# Ranking antibody Fv variants against a helix-turn-helix domain protein

The target is a helix-turn-helix domain protein from Lactobacillales.

Target sequence: MQKMTLKTLRTLKNWRQADAAKAIDVSVNTWGNWERGKTEPTVTQAYQIATTFGVSIDDIIFLHKIAV

Starting Fv, numbered sequentially along each chain: VH: EVQLVQSGAEVKKPGESLKISCKGSGYIFTDDAIGWVRQMPGKGLEWMGIIFPIDSETRYSPSFQGQVTISADKSITTAYLQWSSLKASDTAMYYCARIDDDRYIPYDHWGQGTLVTVSS VL: DIVMTQTPLSSPVTLGQPASISCRSSQSLLGDFGKNLLYWLQQRPGQPPRLLIYEASNRASGVPDRFSGSGAGTDFTLKISRVEAEDVGVYYCMQKKSEPPTFGGGTKVEIK

This is the structural model for those sequences.
Amino acid sequence: MQKMTLKTLRTLKNWRQADAAKAIDVSVNTWGNWERGKTEPTVTQAYQIATTFGVSIDDIIFLHKIAV
Amino acid sequence: EVQLVQSGAEVKKPGESLKISCKGSGYIFTDDAIGWVRQMPGKGLEWMGIIFPIDSETRYSPSFQGQVTISADKSITTAYLQWSSLKASDTAMYYCARIDDDRYIPYDHWGQGTLVTVSS
Amino acid sequence: DIVMTQTPLSSPVTLGQPASISCRSSQSLLGDFGKNLLYWLQQRPGQPPRLLIYEASNRASGVPDRFSGSGAGTDFTLKISRVEAEDVGVYYCMQKKSEPPTFGGGTKVEIK
Repeated sequence: MQKMTLKTLRTLKNWRQADAAKAIDVSVNTWGNWERGKTEPTVTQAYQIATTFGVSIDDIIFLHKIAV
Repeated sequence: EVQLVQSGAEVKKPGESLKISCKGSGYIFTDDAIGWVRQMPGKGLEWMGIIFPIDSETRYSPSFQGQVTISADKSITTAYLQWSSLKASDTAMYYCARIDDDRYIPYDHWGQGTLVTVSS
Repeated sequence: DIVMTQTPLSSPVTLGQPASISCRSSQSLLGDFGKNLLYWLQQRPGQPPRLLIYEASNRASGVPDRFSGSGAGTDFTLKISRVEAEDVGVYYCMQKKSEPPTFGGGTKVEIK
């Protein structure tokens, strides 16, 4: 399966950020910050995301602020 | 008021490069996505791809993958569609359209179109 | 890709009379939240497309109530209750259930 960002997973399902946030039981701001790479989900939340979108956790690209 | 203003008509020869633009205003450019749609003369509409300007994530229709490049410059609120080597079959009207990512209403605002004519 | 089939190709209509346009998809357009991911666009002569109907039945902002959308699953209809001169143009259905989004072939509405 092709590796995908959270934004790709959500937008391919035609979900709003609010829909994804509700599915994971977090605020819209928390989900939005994950999409932008400002913060990261916990390991537990990452597995929940994988289950919710029907993908392997290894197929999810989690964005980060660039570190040298 | 949301507006998408496209660059002017182009007349080109096969093999030439081209980059056309779509400038957004009246909304937060990085909150939403821009899609590109082709309309060949006298024909229907074809989706070419989408860009999310906040991080330049770009997806293409399989029919256009490798044929065009979609990009954005968020500092000037502008999306681009470009060809490295035009073909006569690229003669068409090209539209940009906004996808409201918050409400997820696709193509709620459209640019005026850019006519590209490629002939020898 | 989901194939979208529109009928008729051309719909000549007397002013003030109704018009009806059909769109069929090769797969169900029913989305995750009970929404049919089917959209109607209007393209007046010489103009860009304009969103008329989103999610099968919701009128976009500024769209007159003489336009209505209906249908579910694979069969959808756009109706114009009383055609006006400004309604002349080509109407397209579009799906956004799966990428790539795809369009019907268009239906030309014209005054006879």

All structures and effects on binding here are computed rather than measured, and reflect how a structure prediction model judges the interface.

## Round 1: heavy I54E + light E99P

Heavy Ile54, in CDR-H2, rests against target Arg36, and light Glu99, in CDR-L3, against target Leu12. With both replaced, the variant ranks about level with the start, which remains the running best.

Heavy Glu54 meets target Thr5 and Leu63 and forms a salt bridge with target Lys65, while light Pro99 finds no lasting partner. The binder shifts, breaking the bridge from heavy Asp55 to target Lys7, so gains and losses may cancel.

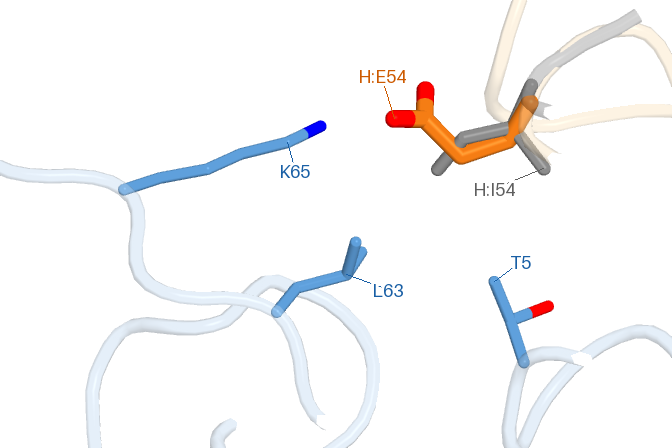
Heavy I54E, with the old binder overlaid on the new pose, shows the old side chain in gray, the new in orange, and target Thr5, Leu63 and Lys65 in blue. Only one of the repeated predictions is pictured each time, with dashes for its possible hydrogen bonds; a bond that most other predictions lack is treated as absent in the text.

## Round 2: heavy R103E

This change reverses the charge of heavy Arg103, a CDR-H3 residue that only grazes target Arg16. Predicted affinity is essentially unchanged, and arginine stays.

Although the pose shifts, the glutamate also does little more than brush target Arg16. Opposite charges probably offer little when they hardly meet.

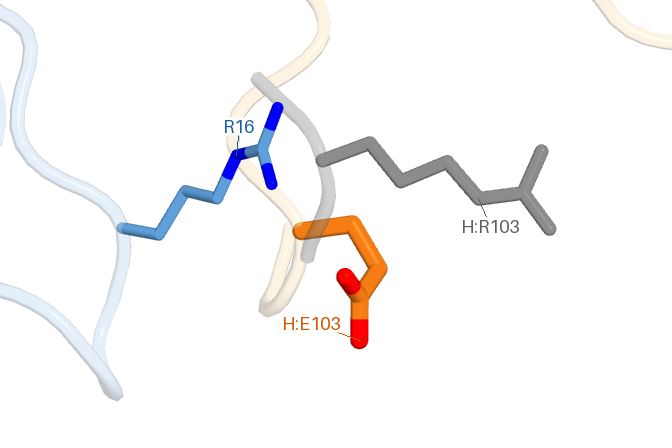
Heavy R103E is shown beside target Arg16.

## Round 3: heavy R103L

The same heavy Arg103, at the fringe of target Arg16, now becomes hydrophobic leucine. The calculation has no clear preference, so the running best stands.

Leucine lies against target Thr11 and Asn14, but neighboring heavy Tyr104 loses its hydrogen bond to the former's backbone and its contact with the latter. The loop seems to redistribute its contacts without a net benefit.

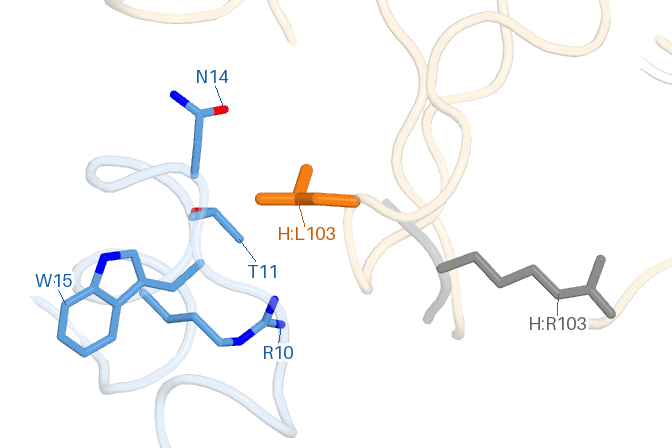
Heavy R103L appears with target Arg10, Thr11, Asn14 and Trp15, the old binder overlaid on the new pose.

## Round 4: heavy R59M

In CDR-H2, heavy Arg59 hydrogen-bonds to target Thr11 and leans on target Leu12. Methionine here ranks about the same and is not kept.

It preserves the contact with target Leu12 but cannot supply the hydrogen bond. That bond may be dispensable, or new contacts nearby, such as heavy Phe52 against target Thr8, may compensate.

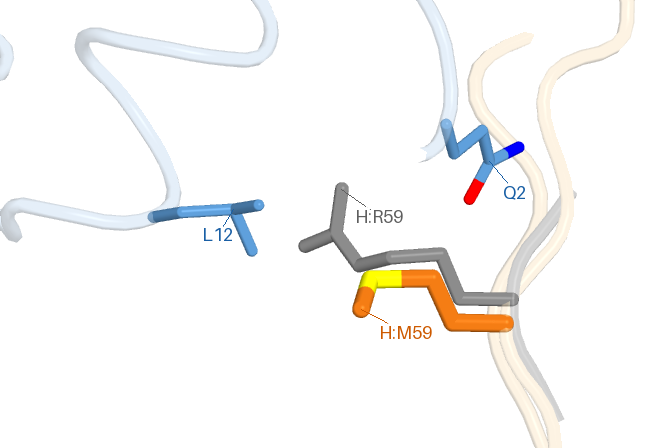
Heavy R59M appears with target Gln2 and Leu12, the old binder overlaid on the new pose.

## Round 5: heavy Y104T + light F33T

Two aromatic residues become threonine. Heavy Tyr104, in CDR-H3, covers target Thr11 and Asn14 and hydrogen-bonds to the former's backbone, while light Phe33, in CDR-L1, sits against target Trp15 and Asp19. Predicted affinity falls sharply, and the pair is dropped.

The variant cannot be placed reliably on the target, so its contacts are unknown. Threonine is probably too short to cover the surfaces the rings reach, though either change could account for most of the loss.

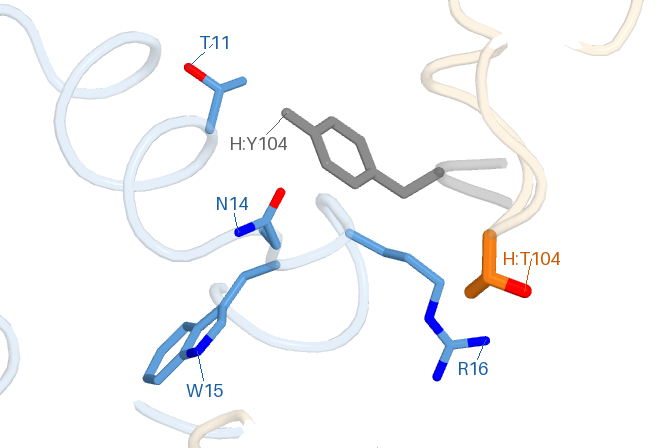
Heavy Y104T is overlaid on the earlier design's pose, near target Thr11, Asn14, Trp15 and Arg16.

## Round 6: heavy I99L

Heavy Ile99, at the base of CDR-H3, has no consistent contact with the target. Its isomer leucine ranks better, and this variant becomes the running best.

Leucine makes no consistent contact here either, so the contacts do not explain the gain. Moving the side chain's branch away from the backbone might help the loop settle.

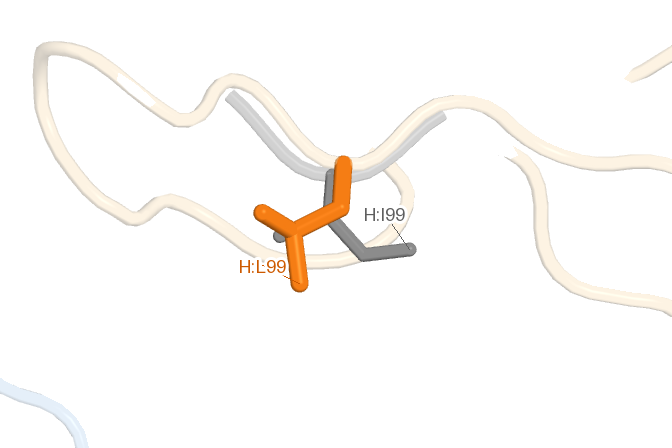
Heavy I99L is shown with no target residue near enough to draw.

## Round 7: light K35Y

Light Lys35, in CDR-L1, forms a salt bridge with target Asp19 but lies near the positive charge of target Arg16. With tyrosine here, the design is predicted to bind more tightly, and the change is carried forward.

The tyrosine rests against both target residues and hydrogen-bonds to the aspartate. Adding packing while keeping a polar link plausibly suits this patch of mixed charge. The pose also shifts, moving heavy Phe52 from target Lys7 to target Thr8 and Leu12, so the benefit may not be wholly local.

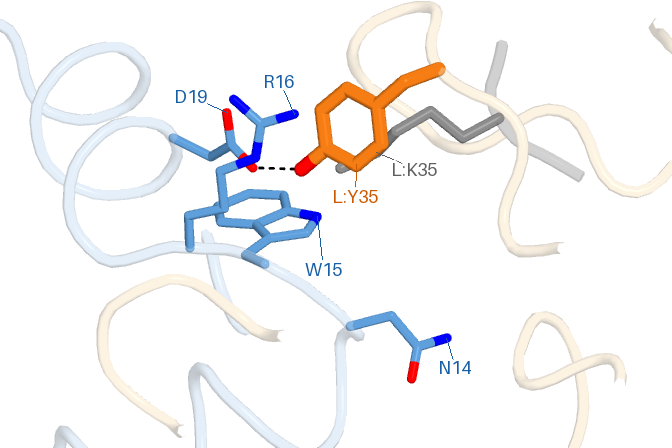
Light K35Y is shown among target Asn14, Trp15, Arg16 and Asp19.

## Round 8: heavy F52H + light Y35M

Heavy Phe52, in CDR-H2, lies across the target's helical Thr8, Thr11 and Leu12, and light Tyr35 engages target Arg16 and Asp19. Replacing both is disfavored by the calculation, so both stay.

Heavy His52 touches only target Thr11, and light Met35 only target Arg16. The smaller, more polar ring probably covers the helix less well, and methionine has no hydroxyl to offer target Asp19. Their separate costs are unknown.

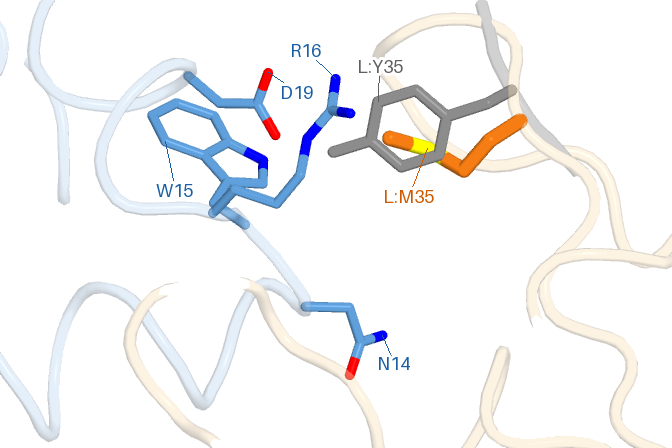
Light Y35M is shown with target Asn14, Trp15, Arg16 and Asp19.

## Round 9: heavy D102L + light K96R

Heavy Asp102, in CDR-H3, forms salt bridges with target Lys7 and Arg10 and hydrogen-bonds to target Gln17, while sitting near the like charge of target Glu35. Light Lys96, in CDR-L3, bonds through its backbone to target Asn14. The double change ranks worse and is set aside.

Heavy Leu102 loses the bridges and scarcely reaches target Gln17, whereas light Arg96 adds a hydrogen bond to target Asn14. A bulky hydrophobic group may fit poorly among these charges, but the arginine could also be responsible.

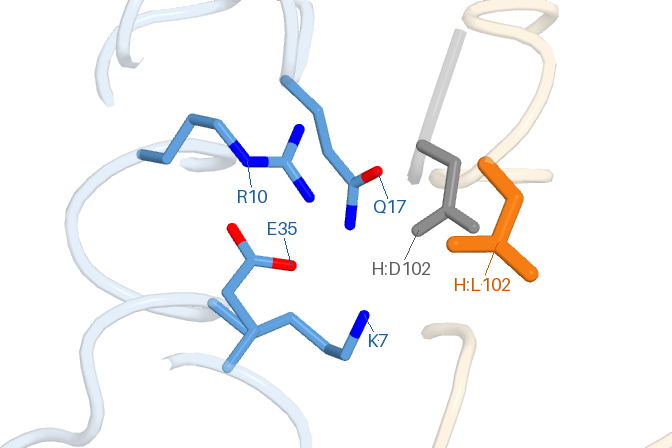
Heavy D102L is shown near target Lys7, Arg10, Gln17 and Glu35.

## Round 10: heavy D102A

Heavy Asp102 now changes alone, giving up the carboxylate that pairs with target Lys7 and Arg10. Predicted affinity holds roughly steady, and the running best keeps aspartate.

Alanine retains the backbone hydrogen bond with target Gln17, and in a shifted pose heavy Asp55 and Glu57 pair with target Lys7 instead. The original bridges thus look replaceable, and their loss alone is unlikely to explain round 9.

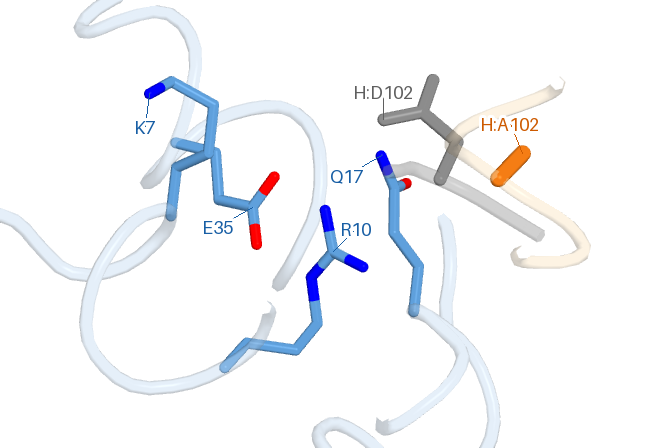
Heavy D102A is shown near target Lys7, Arg10, Gln17 and Glu35.

## Round 11: heavy L99T

In the running best, heavy Leu99 now touches target Thr11. With threonine in its place, the design is predicted to bind far more weakly, so leucine stays.

That contact disappears, and heavy Phe52 also comes away from target Thr8 and Leu12. Threonine is smaller and more polar than leucine and, like isoleucine, branches next to the backbone. Together with round 6, this suggests that leucine's shape and hydrophobic bulk support the surrounding interface.

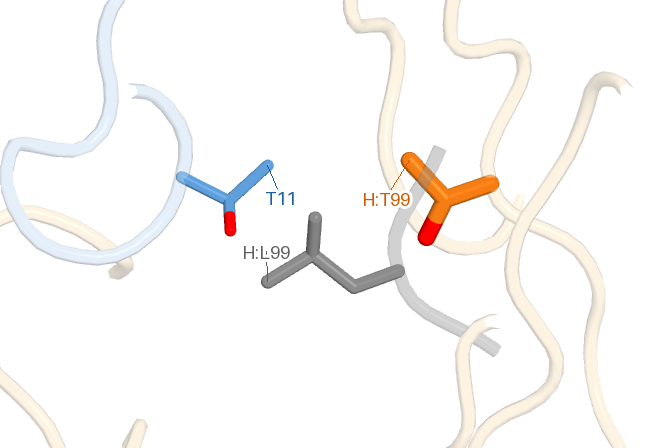
Heavy L99T is shown beside target Thr11.

## Round 12: heavy D101M

Heavy Asp101, in CDR-H3, sits against target Lys7 and Thr11, hydrogen-bonding to the latter and, through its backbone, to target Arg10. Predicted affinity rises with methionine, which joins the running best.

Methionine keeps the packing and the backbone bond but loses the hydrogen bond to target Thr11. A flexible nonpolar chain may better suit the lysine's hydrocarbon stem and the threonine's methyl group, while avoiding the cost of stripping water from a charge.

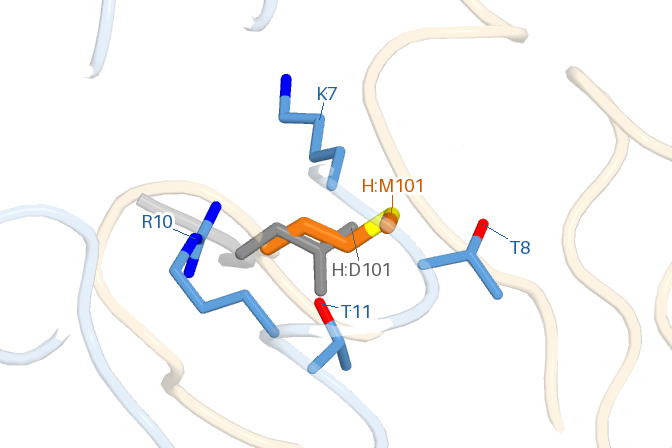
Heavy D101M is shown against target Lys7, Thr8, Arg10 and Thr11.

## Round 13: heavy D55E

Heavy Asp55, in CDR-H2, nestles against target Thr5 and Thr8 and hydrogen-bonds to both. Lengthening it to glutamate leaves the ranking much as it is, and the change is not adopted.

The new residue reaches target Gln2 and Met4 and still bonds to target Thr8, but its hydrogen bonding to target Thr5 is now limited to the backbone. The trade appears even.

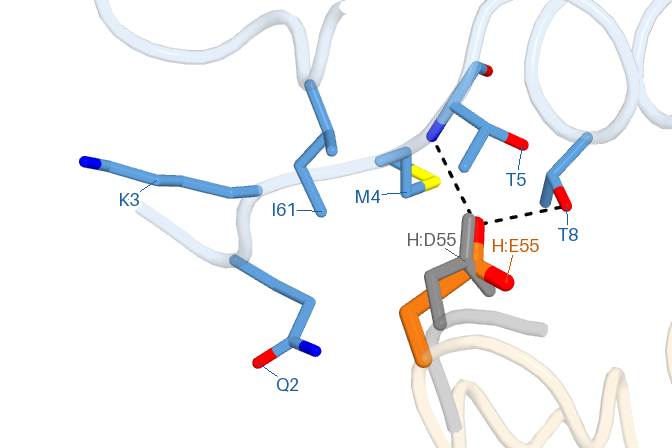
Heavy D55E is shown with target residues including Gln2, Met4, Thr5 and Thr8.

## Round 14: heavy I105L

Heavy Ile105, in CDR-H3, has no persistent partner on the target. Leucine is neither favored nor disfavored by the calculation, so isoleucine remains.

The new side chain also stays clear of the target. This is the same swap as in round 6, so its value seems to depend on its place in the loop.

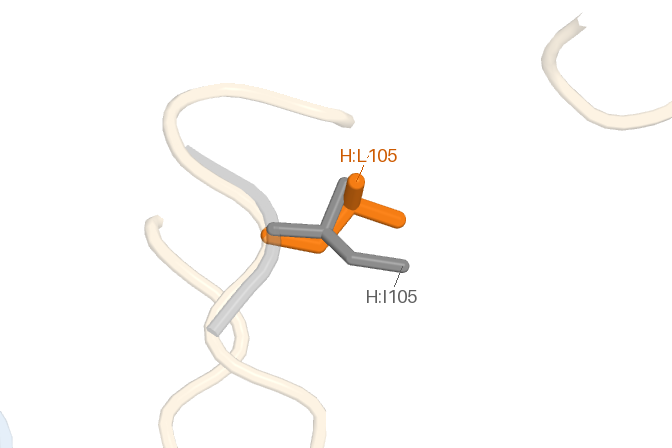
Heavy I105L is shown with no target residue within drawing range.

## Round 15: light Y35R

Light Tyr35 now lies against target Arg16 and Asp19 and hydrogen-bonds to both. Arginine gives about the same predicted affinity, and tyrosine is retained.

Light Arg35 forms a salt bridge with target Asp19 and rests against target Arg16 despite their like charges. Removing a positive charge is therefore unlikely to explain round 7 by itself. Tyrosine and arginine both offer a flat group with polar atoms, which lysine and methionine lack.

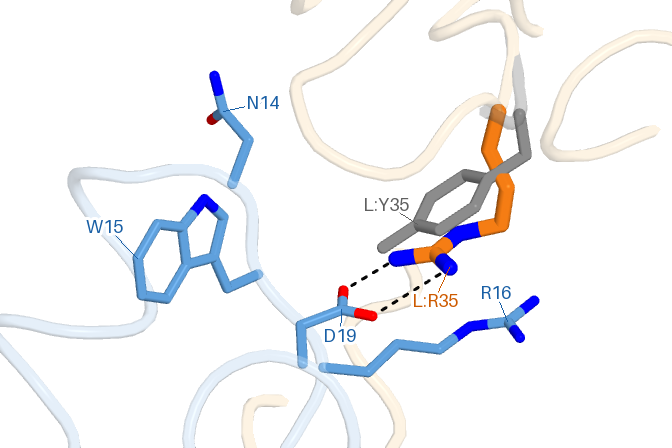
Light Y35R is shown among target Asn14, Trp15, Arg16 and Asp19.

## Round 16: heavy E57V + heavy Y104M

Heavy Glu57, in CDR-H2, touches target Met4 and Thr8. Heavy Tyr104 spans target Thr11, Asn14, Trp15 and Arg16, hydrogen-bonding to the asparagine. Predicted affinity is higher with both replaced, and the pair is kept.

Heavy Val57 holds the old contacts and adds target Gln2, which also bonds to the backbone of heavy Thr58. Heavy Met104 still reaches target Thr11, Asn14 and Arg16. Valine may provide packing without an unneeded charge, and methionine's length may stand in for the ring, but neither change can be credited alone.

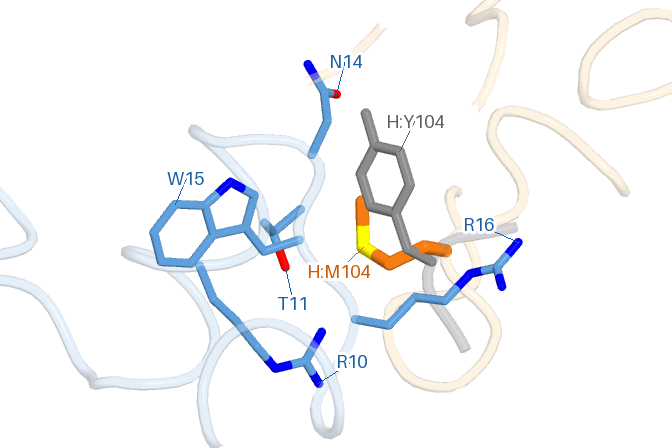
Heavy Y104M is shown with target Arg10, Thr11, Asn14, Trp15 and Arg16.

## The overall best design

The top-ranked design carries heavy E57V + I99L + D101M + Y104M and light K35Y. It ranks far better than the start, and its interface is predicted with confidence.

Final sequence: VH: EVQLVQSGAEVKKPGESLKISCKGSGYIFTDDAIGWVRQMPGKGLEWMGIIFPIDSVTRYSPSFQGQVTISADKSITTAYLQWSSLKASDTAMYYCARLDMDRMIPYDHWGQGTLVTVSS VL: DIVMTQTPLSSPVTLGQPASISCRSSQSLLGDFGYNLLYWLQQRPGQPPRLLIYEASNRASGVPDRFSGSGAGTDFTLKISRVEAEDVGVYYCMQKKSEPPTFGGGTKVEIK

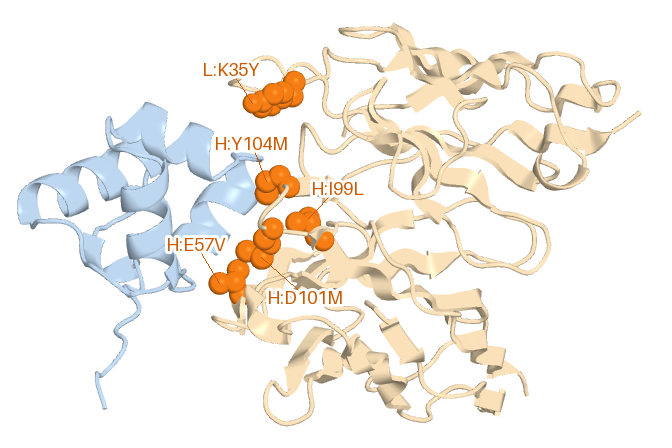
The whole final complex shows the target in pale blue and the binder in pale orange, with side chains that differ from the start as orange spheres.

## What this target wants from a binder

The predictions favor nonpolar cover over the target's helical Lys7, Thr8, Thr11 and Leu12, supplied by heavy Phe52, Leu99 and Met101. The last two have the clearest support, because each is tested alone. Beside them, heavy Asp55 hydrogen-bonds to target Thr5 and Thr8, and heavy Val57 meets target Gln2 and Met4.

Along the target's Asn14 to Asp19 stretch, the favored designs use long or flat side chains: methionine or tyrosine at heavy 104, phenylalanine at light 33, and tyrosine or arginine at light 35. Polar links surround these in the final model, from light Asp32 to target Trp15, light Glu55 to target Arg16, and light Lys96 to target Asn14.

The calculation is largely indifferent to the changes tried at heavy 55, 59, 103 and 105, and to alanine at heavy 102. It disfavors heavy F52H + light Y35M and heavy D102L + light K96R. Above all, it argues against short, polar threonine at heavy 99, or at heavy 104 and light 33 together.